How do you get hold of a protein surface where exposed backbone, which needs hydrogen-bond partners, lies right beside greasy side chains, which need shelter from water? A binder has to line up with the first while fitting around the second. That is the problem posed by our target, a DUF1292 domain-containing protein from Clostridia.

Here is the target sequence: MDFSSIVLMERDKESGMLTKEIGSYKVDDGAQYITRAFCEEDIVHIAFDTGRDVEDWEYSAIYDNFSEESFQNSGFDISFDEDQYNPSWLVKFKFLDDHSEMESKISLLCKLIKKEIESSFEAIEGREEEYKEERD

And here is our starting design, a 67-residue minibinder: RLYLKLPIIPYRDSRGNPKKISGKEIAAVIEAKKASDDDPDKYIVRLLLFTGRIIKVIVNKSDLEYR

Predicted structure:
Amino acid sequence: MDFSSIVLMERDKESGMLTKEIGSYKVDDGAQYITRAFCEEDIVHIAFDTGRDVEDWEYSAIYDNFSEESFQNSGFDISFDEDQYNPSWLVKFKFLDDHSEMESKISLLCKLIKKEIESSFEAIEGREEEYKEERD
Amino acid sequence: RLYLKLPIIPYRDSRGNPKKISGKEIAAVIEAKKASDDDPDKYIVRLLLFTGRIIKVIVNKSDLEYR
Repeated sequence: MDFSSIVLMERDKESGMLTKEIGSYKVDDGAQYITRAFCEEDIVHIAFDTGRDVEDWEYSAIYDNFSEESFQNSGFDISFDEDQYNPSWLVKFKFLDDHSEMESKISLLCKLIKKEIESSFEAIEGREEEYKEERD
Repeated sequence: RLYLKLPIIPYRDSRGNPKKISGKEIAAVIEAKKASDDDPDKYIVRLLLFTGRIIKVIVNKSDLEYR
């Protein structure tokens, strides 16, 4: 057995609990960063984070280097989730009835997640001293 | 569909702290991959919880069942 998917379920707004499965979509690289997934009122909600704890200096450094533009250009509503310990983002997009279209949309999202998370860490690598001076 | 048979599932939170959840909290097993070639009985699984949260745990192959 070797598979990766996102199972999308409806979330009941009153209870905040998942109730009914809408679909299961095959995914590849990038899904490992996803921390929440549900559909509510025909809007798909997907949260992701850095996939590991960051140091204090890394927190703002990652946000400074992460580009939301590619997500917006692909039709995703993306924002920071500042209430989390590690750098985190919330993504929203309209639910797509067609299974293949939904699967492609989620696959594209995973590619963008992987690209931006990993490029952000690469961009700050070896620059700890620069960011620590700013915190003093 | 793949199911996890454990009634209590140990996992580590984002800070590495040991935590536990009940098997009743699992809505679906969404990912399963071998943890390494060195231990063919260990699998990394990602679990969708009824809260919408997704967690990653390591389990034994014998803890998993197709239904």

All the structures and binding effects that follow are computed, and none has been measured.

In the starting model, the binder's fourth strand pairs with a target strand, Ile30 bonding backbone to backbone with target Ser5, and Ala32 with target Phe3. In its sixth strand, Gly52 and Ile54 do the same with target Ala37 and Thr35. Binder Leu48 covers target Val7, Met9 and Leu18, while a cluster of binder side chains gathers around target Met1. Each candidate is made from the best design so far, which we will call the template.

We begin with A28V/F50Y, which is predicted to bind worse than the starting design. Binder position 28, in the fourth strand, rests on target Val7 as either alanine or valine. In a binder loop, Tyr50 keeps the phenylalanine's backbone hydrogen bond and packing with target Leu18. The contacts offer no explanation, and the template stays.

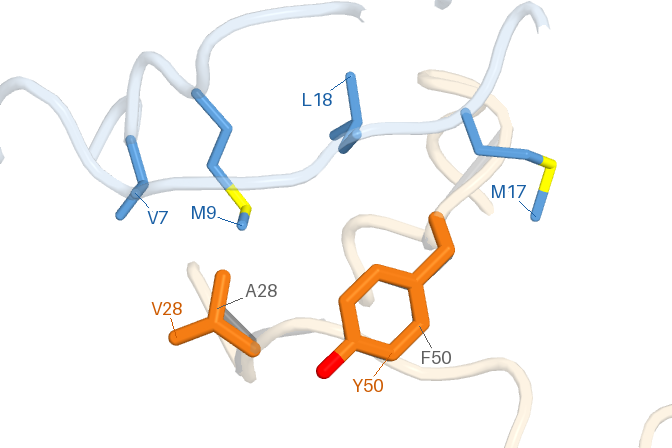
A28V and F50Y near target Val7, Met9, Met17 and Leu18, with old side chains in gray, new ones in orange and target residues in blue. Throughout, dashed lines are the polar contacts of just the one model drawn; only those that persist from model to model count as bonds in the text.

Next comes I44V/G52A, and predicted affinity is higher. Binder position 44, in the fifth strand, has no lasting contact with the target before or after. Ala52 keeps the glycine's backbone bond to target Ala37, and its methyl group now meets target Leu18 and Phe38. That added nonpolar packing is a plausible cause, although this pair alone cannot establish it. Both substitutions enter the template.

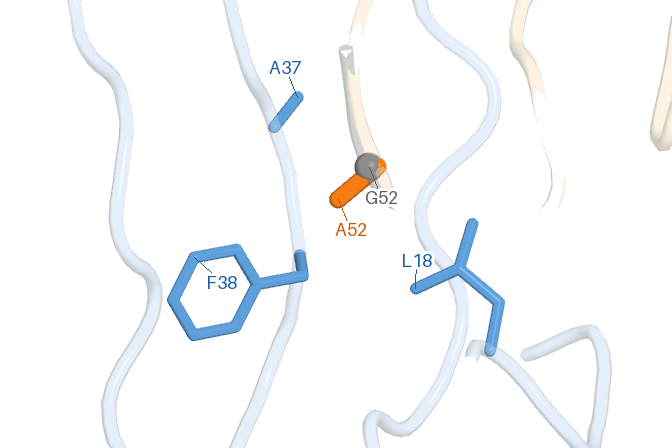
G52A beside target Leu18, Ala37 and Phe38.

The candidate A27S/T51R is disfavored by the calculation. In the binder's fourth strand, Ala27 only grazes target Met9 and Leu18, whereas serine settles against Met9. At loop position 51, arginine keeps the threonine's contact with target Met17 and adds a hydrogen bond to the backbone of target Ser15. Binder Phe50 also reaches Met17. Perhaps these gains do not repay the cost of placing polar groups against methionines.

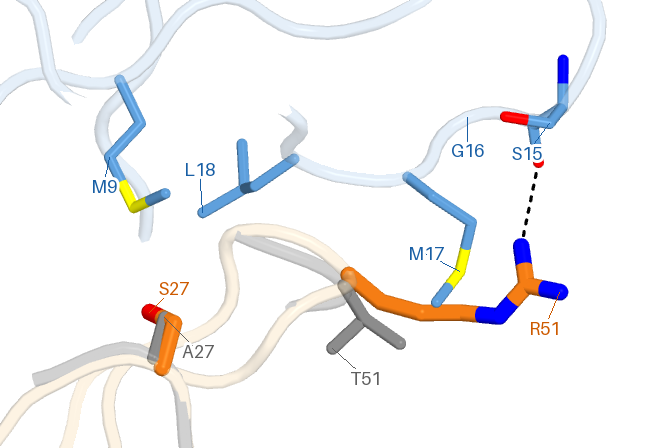
A27S and T51R with target Met9, Ser15, Met17 and Leu18.

With R46E, predicted affinity is far lower. Binder Arg46, in the fifth strand, lies against target Gln32 and hydrogen-bonds to the backbone of target Ala31 and Ile34. The glutamate version yields no reliable model of the complex. We can only infer the reason: backbone carbonyls need a donor, and a carboxylate would offer them more oxygen instead.

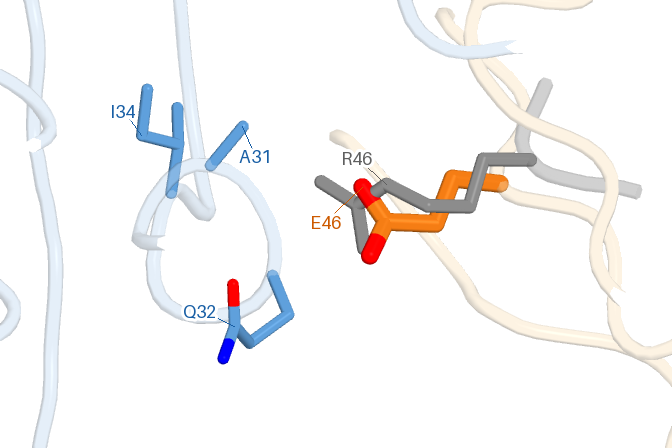
R46E and target Ala31, Gln32 and Ile34.

T51D is predicted to bind better. Where the binder's threonine leans on target Met17, aspartate just brushes Gly16 and Met17. Elsewhere, binder Arg46 loses its bonds to target Ala31 and Ile34, and binder Ile54 also loses touch with Ile34. These thinner contacts do not explain the gain. Asp51 joins Val44 and Ala52 in the template.

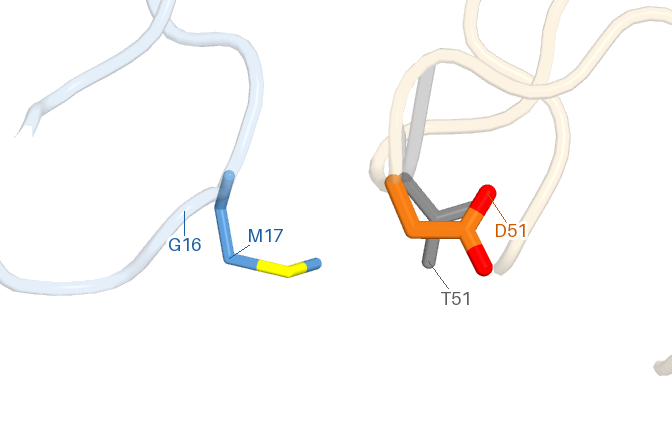
T51D next to target Gly16 and Met17.

F50I/I54Y is strongly disfavored by the calculation. In the template, both positions make backbone bonds: Phe50 with target Leu18, and Ile54 with target Thr35, while its side chain lies along Thr35 and Arg36. The candidate cannot be placed on the target with confidence. A branched residue in the loop or a large ring on the strand might upset that pairing, but we cannot separate the two.

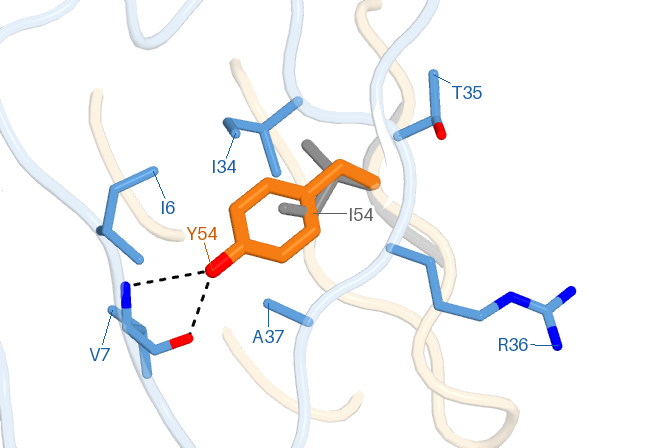
I54Y among target Ile6, Val7, Ile34, Thr35 and Arg36.

Turning to the fourth strand, A27L/K33W is predicted to be highly deleterious. The original residues make only glancing contact, Ala27 with target Met9 and Lys33 with the target's N-terminal stretch, Met1 to Ser4. Both replacements are bulkier, so crowding is conceivable, but there is no dependable bound structure in which to check.

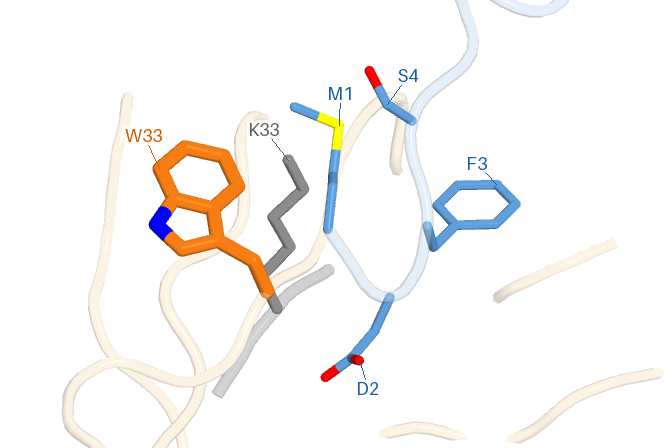
K33W alongside target Met1, Asp2, Phe3 and Ser4.

On the same strand, E31Y is predicted to bind much worse. Binder Glu31 touches and hydrogen-bonds to target Ser4; tyrosine leaves that partner for target Ala31 and Gln32. Although binder Ile54 regains target Ile34, binder Ile30 loses a hydrogen bond to target Ser5, and binder Ala32 and Arg15 part from target Met1 and Tyr85, respectively. The glutamate may therefore help hold the paired strands in position.

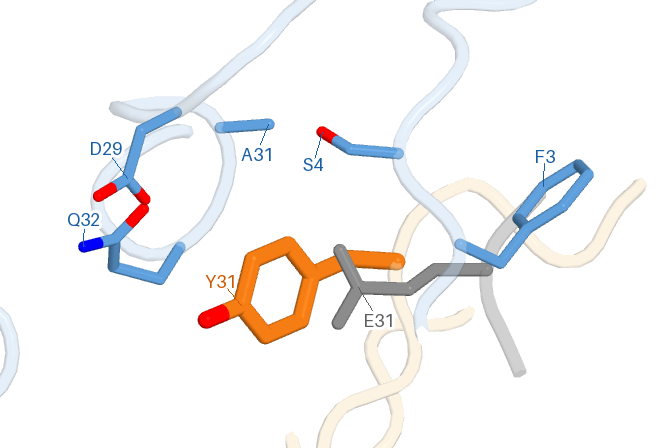
E31Y with target Phe3, Ser4, Ala31 and Gln32.

For R46K/L64I, predicted affinity is much lower. The template's Arg46 now both rests on target Gln32 and bonds to its backbone. Lysine bonds to the backbone of target Ala31 instead, without the packing. In the binder's seventh strand, isoleucine gives up the contact that Leu64 makes with target Met1. Both substitutions look conservative, yet each changes shape enough to shed a contact, and either could be responsible.

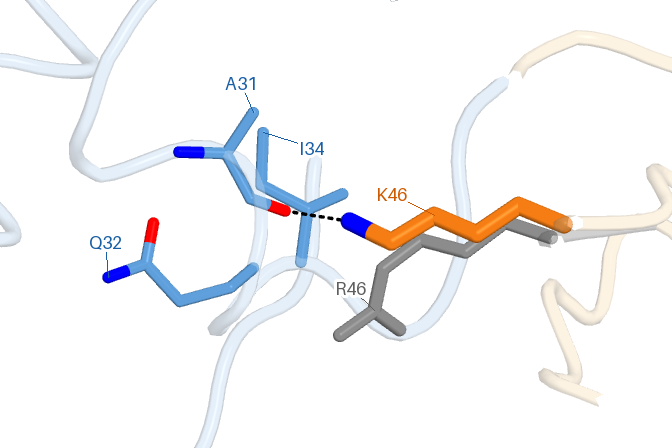
R46K near target Ala31, Gln32 and Ile34.

F50Y by itself is predicted to be neutral, and the template keeps phenylalanine. Both rings sit against target Leu18 with the same backbone bond, so the hydroxyl seems to matter little. This points to A28V as the likelier liability in our first candidate, though the template has changed since then.

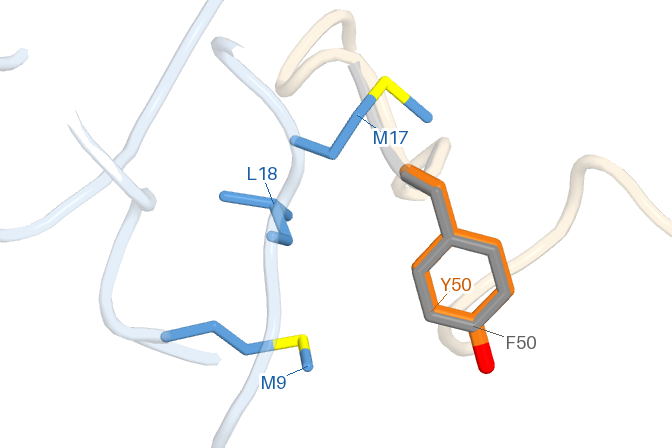
F50Y beside target Met9, Met17 and Leu18.

With F50R, predicted affinity is about the same, and again the template stays. Arginine loses the ring's packing against target Leu18 but preserves the backbone hydrogen bond. It appears that this binder position contributes more through its main chain than through its side chain.

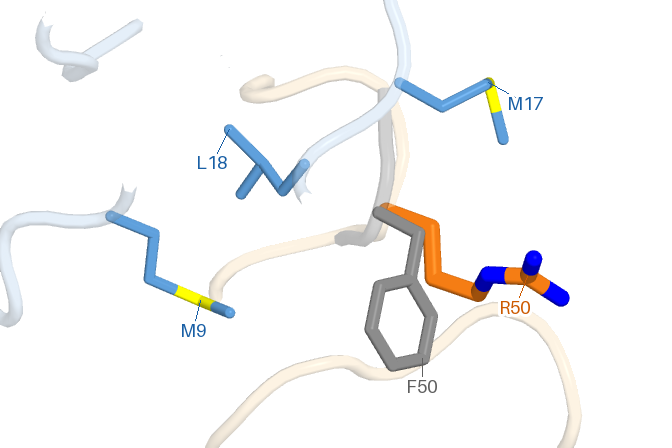
F50R with target Met9, Met17 and Leu18.

The calculation strongly disfavors I30Y/K61R. Binder Tyr30 still pairs with the backbone of target Ser5 and spreads from Val7 onto Ile6, but another hydrogen bond to Ser5 disappears. In a binder loop, Arg61 makes fuller contact with target Met1 than lysine does, and binder Ile54 picks up target Ile34. The ring may strain the strand pairing, though its effect is not isolated here.

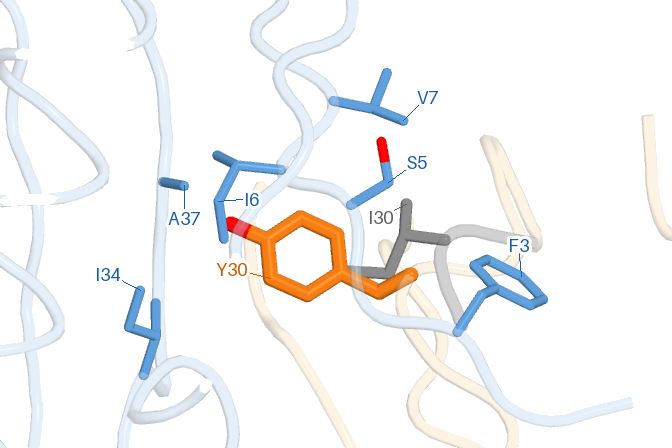
I30Y among target Phe3, Ser5, Ile6 and Val7.

R15L/A32H is predicted to be deleterious. Binder loop position 15 touches target Tyr85 either way. His32 keeps the alanine's pairing and packing with target Phe3, but trades packing against Met1 for a hydrogen bond to its backbone. Binder Lys33 and Lys34 engage target Asp2, while binder Leu2, Tyr43 and Leu64 all lose Met1. The larger residue at 32 may be displacing that methionine from its hydrophobic shelter.

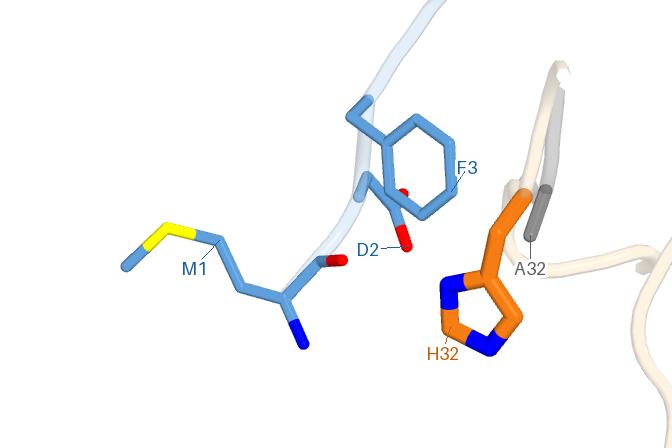
A32H and target Met1, Asp2 and Phe3.

A52G, a return to the original glycine, is predicted to bind worse. The backbone bond to target Ala37 survives and binder Ile54 recovers target Ile34, but position 52 no longer contacts target Leu18 and Phe38. Here we have the methyl group in isolation, which supports the idea that it drove the predicted gain from I44V/G52A.

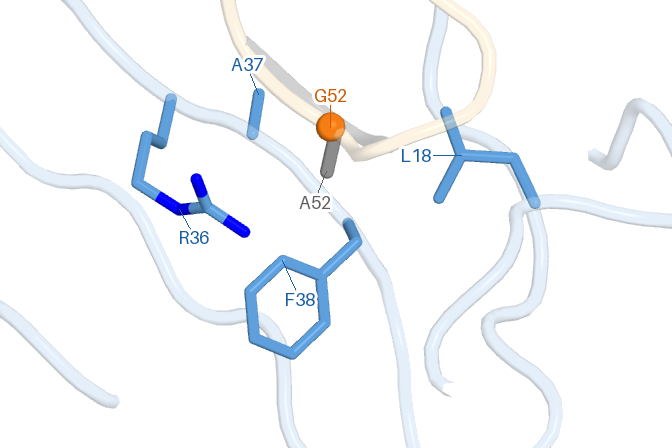
A52G near target Leu18, Arg36, Ala37 and Phe38.

In the binder's fifth strand, Y43L/L49Q lowers predicted affinity. Position 43 still lies against target Met1, and position 49 still only skims target Leu18. The contacts leave this result unexplained, and we cannot tell whether the lost ring or the new polar amide matters more.

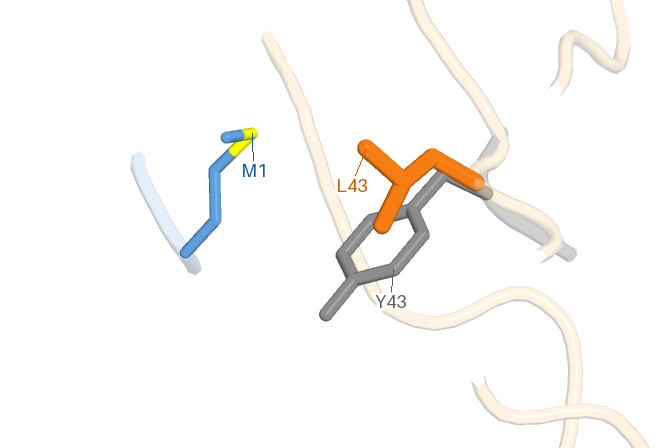
Y43L beside target Met1.

A35L/F50K comes out neutral in the calculation and is not carried forward. Binder loop position 35 has no persistent target partner as either residue. Lys50 behaves like the earlier arginine, keeping the backbone bond to target Leu18 without the packing, which again suggests a tolerant position.

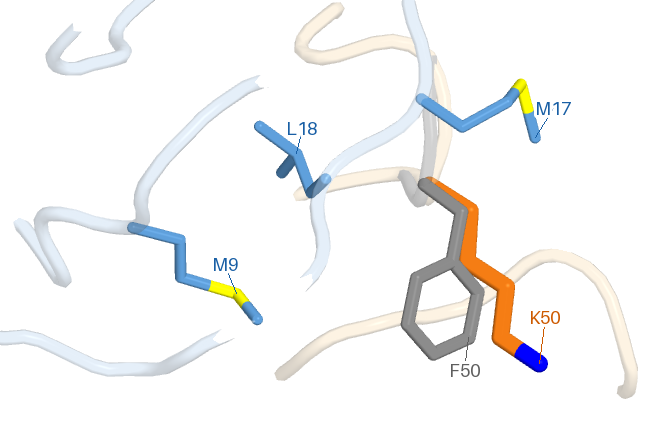
F50K next to target Met9, Met17 and Leu18.

A52M is predicted to bind far worse. Methionine still touches target Leu18 and Phe38 and extends to Arg11, while binder Arg46 and Ile54 regain contact with target Ile34. But the backbone bond from position 52 to target Ala37 is gone. Presumably the longer side chain holds the strands too far apart at this point.

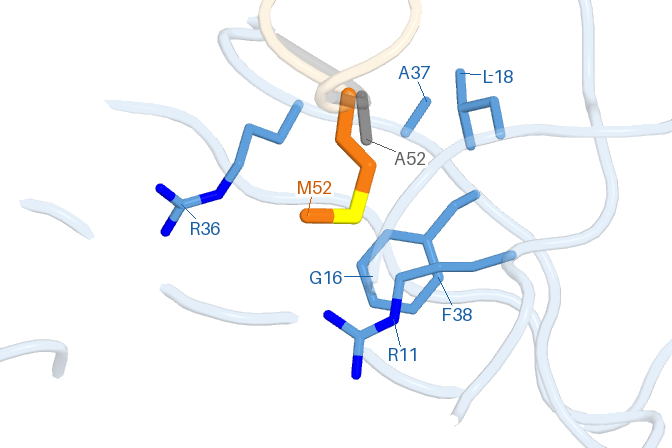
A52M among target Arg11, Leu18, Ala37 and Phe38.

At the same position, A52D is heavily disfavored by the calculation. Aspartate forms salt bridges with target Arg11 and Arg36 and stays against Leu18 and Phe38, and binder Ile54 again reaches target Ile34. Yet the bond to target Ala37 is lost, just as with methionine. Charge pairing apparently cannot make up for that loss and for putting a carboxylate against nonpolar side chains.

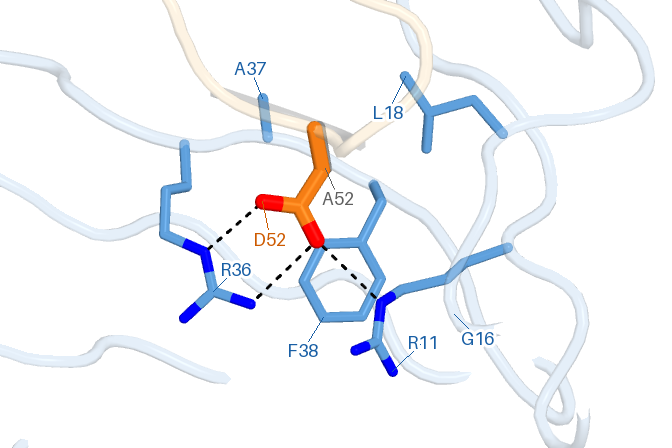
A52D with target Arg11, Leu18, Arg36, Ala37 and Phe38.

For A32Q/K33Y, predicted affinity is lower. Binder Tyr33 settles on target Asp2, which lysine only brushes. Gln32 keeps its hold on target Phe3 and bonds to the backbone of Met1, but that methionine loses its packing with binder position 32, Leu2, Tyr43 and Leu64. We saw this pattern with histidine, so size at 32 is the likely problem, although neither substitution is tested alone.

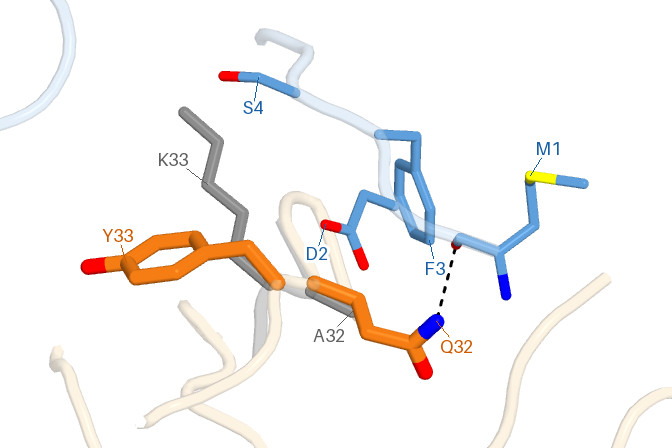
A32Q and K33Y alongside target Met1, Asp2, Phe3 and Ser4.

The best design overall is therefore I44V/G52A/T51D, which is predicted to bind better than the start and has a confidently modelled interface. Here is its sequence: RLYLKLPIIPYRDSRGNPKKISGKEIAAVIEAKKASDDDPDKYVVRLLLFDARIIKVIVNKSDLEYR

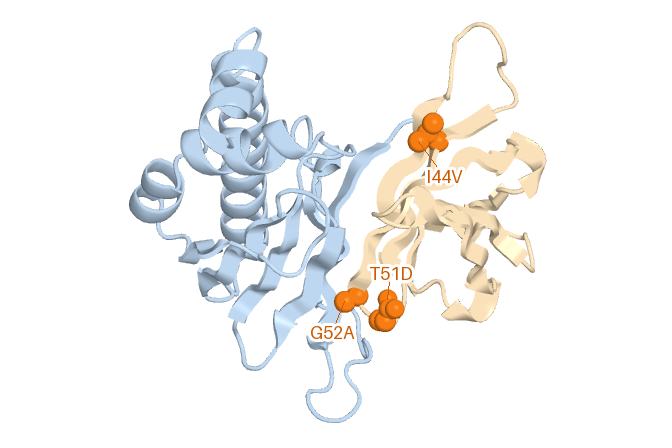
The whole final complex, with the target in pale blue, the binder in pale orange and the side chains changed by I44V/G52A/T51D as orange spheres.

So what does this target want from a binder? The predictions favor intact backbone pairing, from binder positions 30 and 32 to target Ser5 and Phe3, from 52 and 54 to target Ala37 and Thr35, and from 50 to target Leu18. The clearest side-chain preference is alanine at 52, apparently large enough to reach target Leu18 and Phe38 yet small enough to preserve that pairing. Single substitutions also support glutamate at 31 facing target Ser4, arginine at 46 donating to the target backbone around Gln32, and, for reasons the contacts do not reveal, aspartate at 51. Position 50 accepts either an aromatic or a long basic side chain.

Around these, the favored design keeps a nonpolar surface: Ala28, Ile30 and Leu48 over target Val7, Ile54 along target Thr35 and Arg36, and Leu2, Ala32, Tyr43, Leu64 and Tyr66 around target Met1. The predictions argue against an acid at 46, a tyrosine at 31, and a long or acidic residue at 52. More tentatively, since the evidence comes from paired substitutions, they discourage added bulk at 28, 30, 32 and 54. Above all, they disfavor gaining a side-chain contact at the price of a backbone hydrogen bond between the paired strands.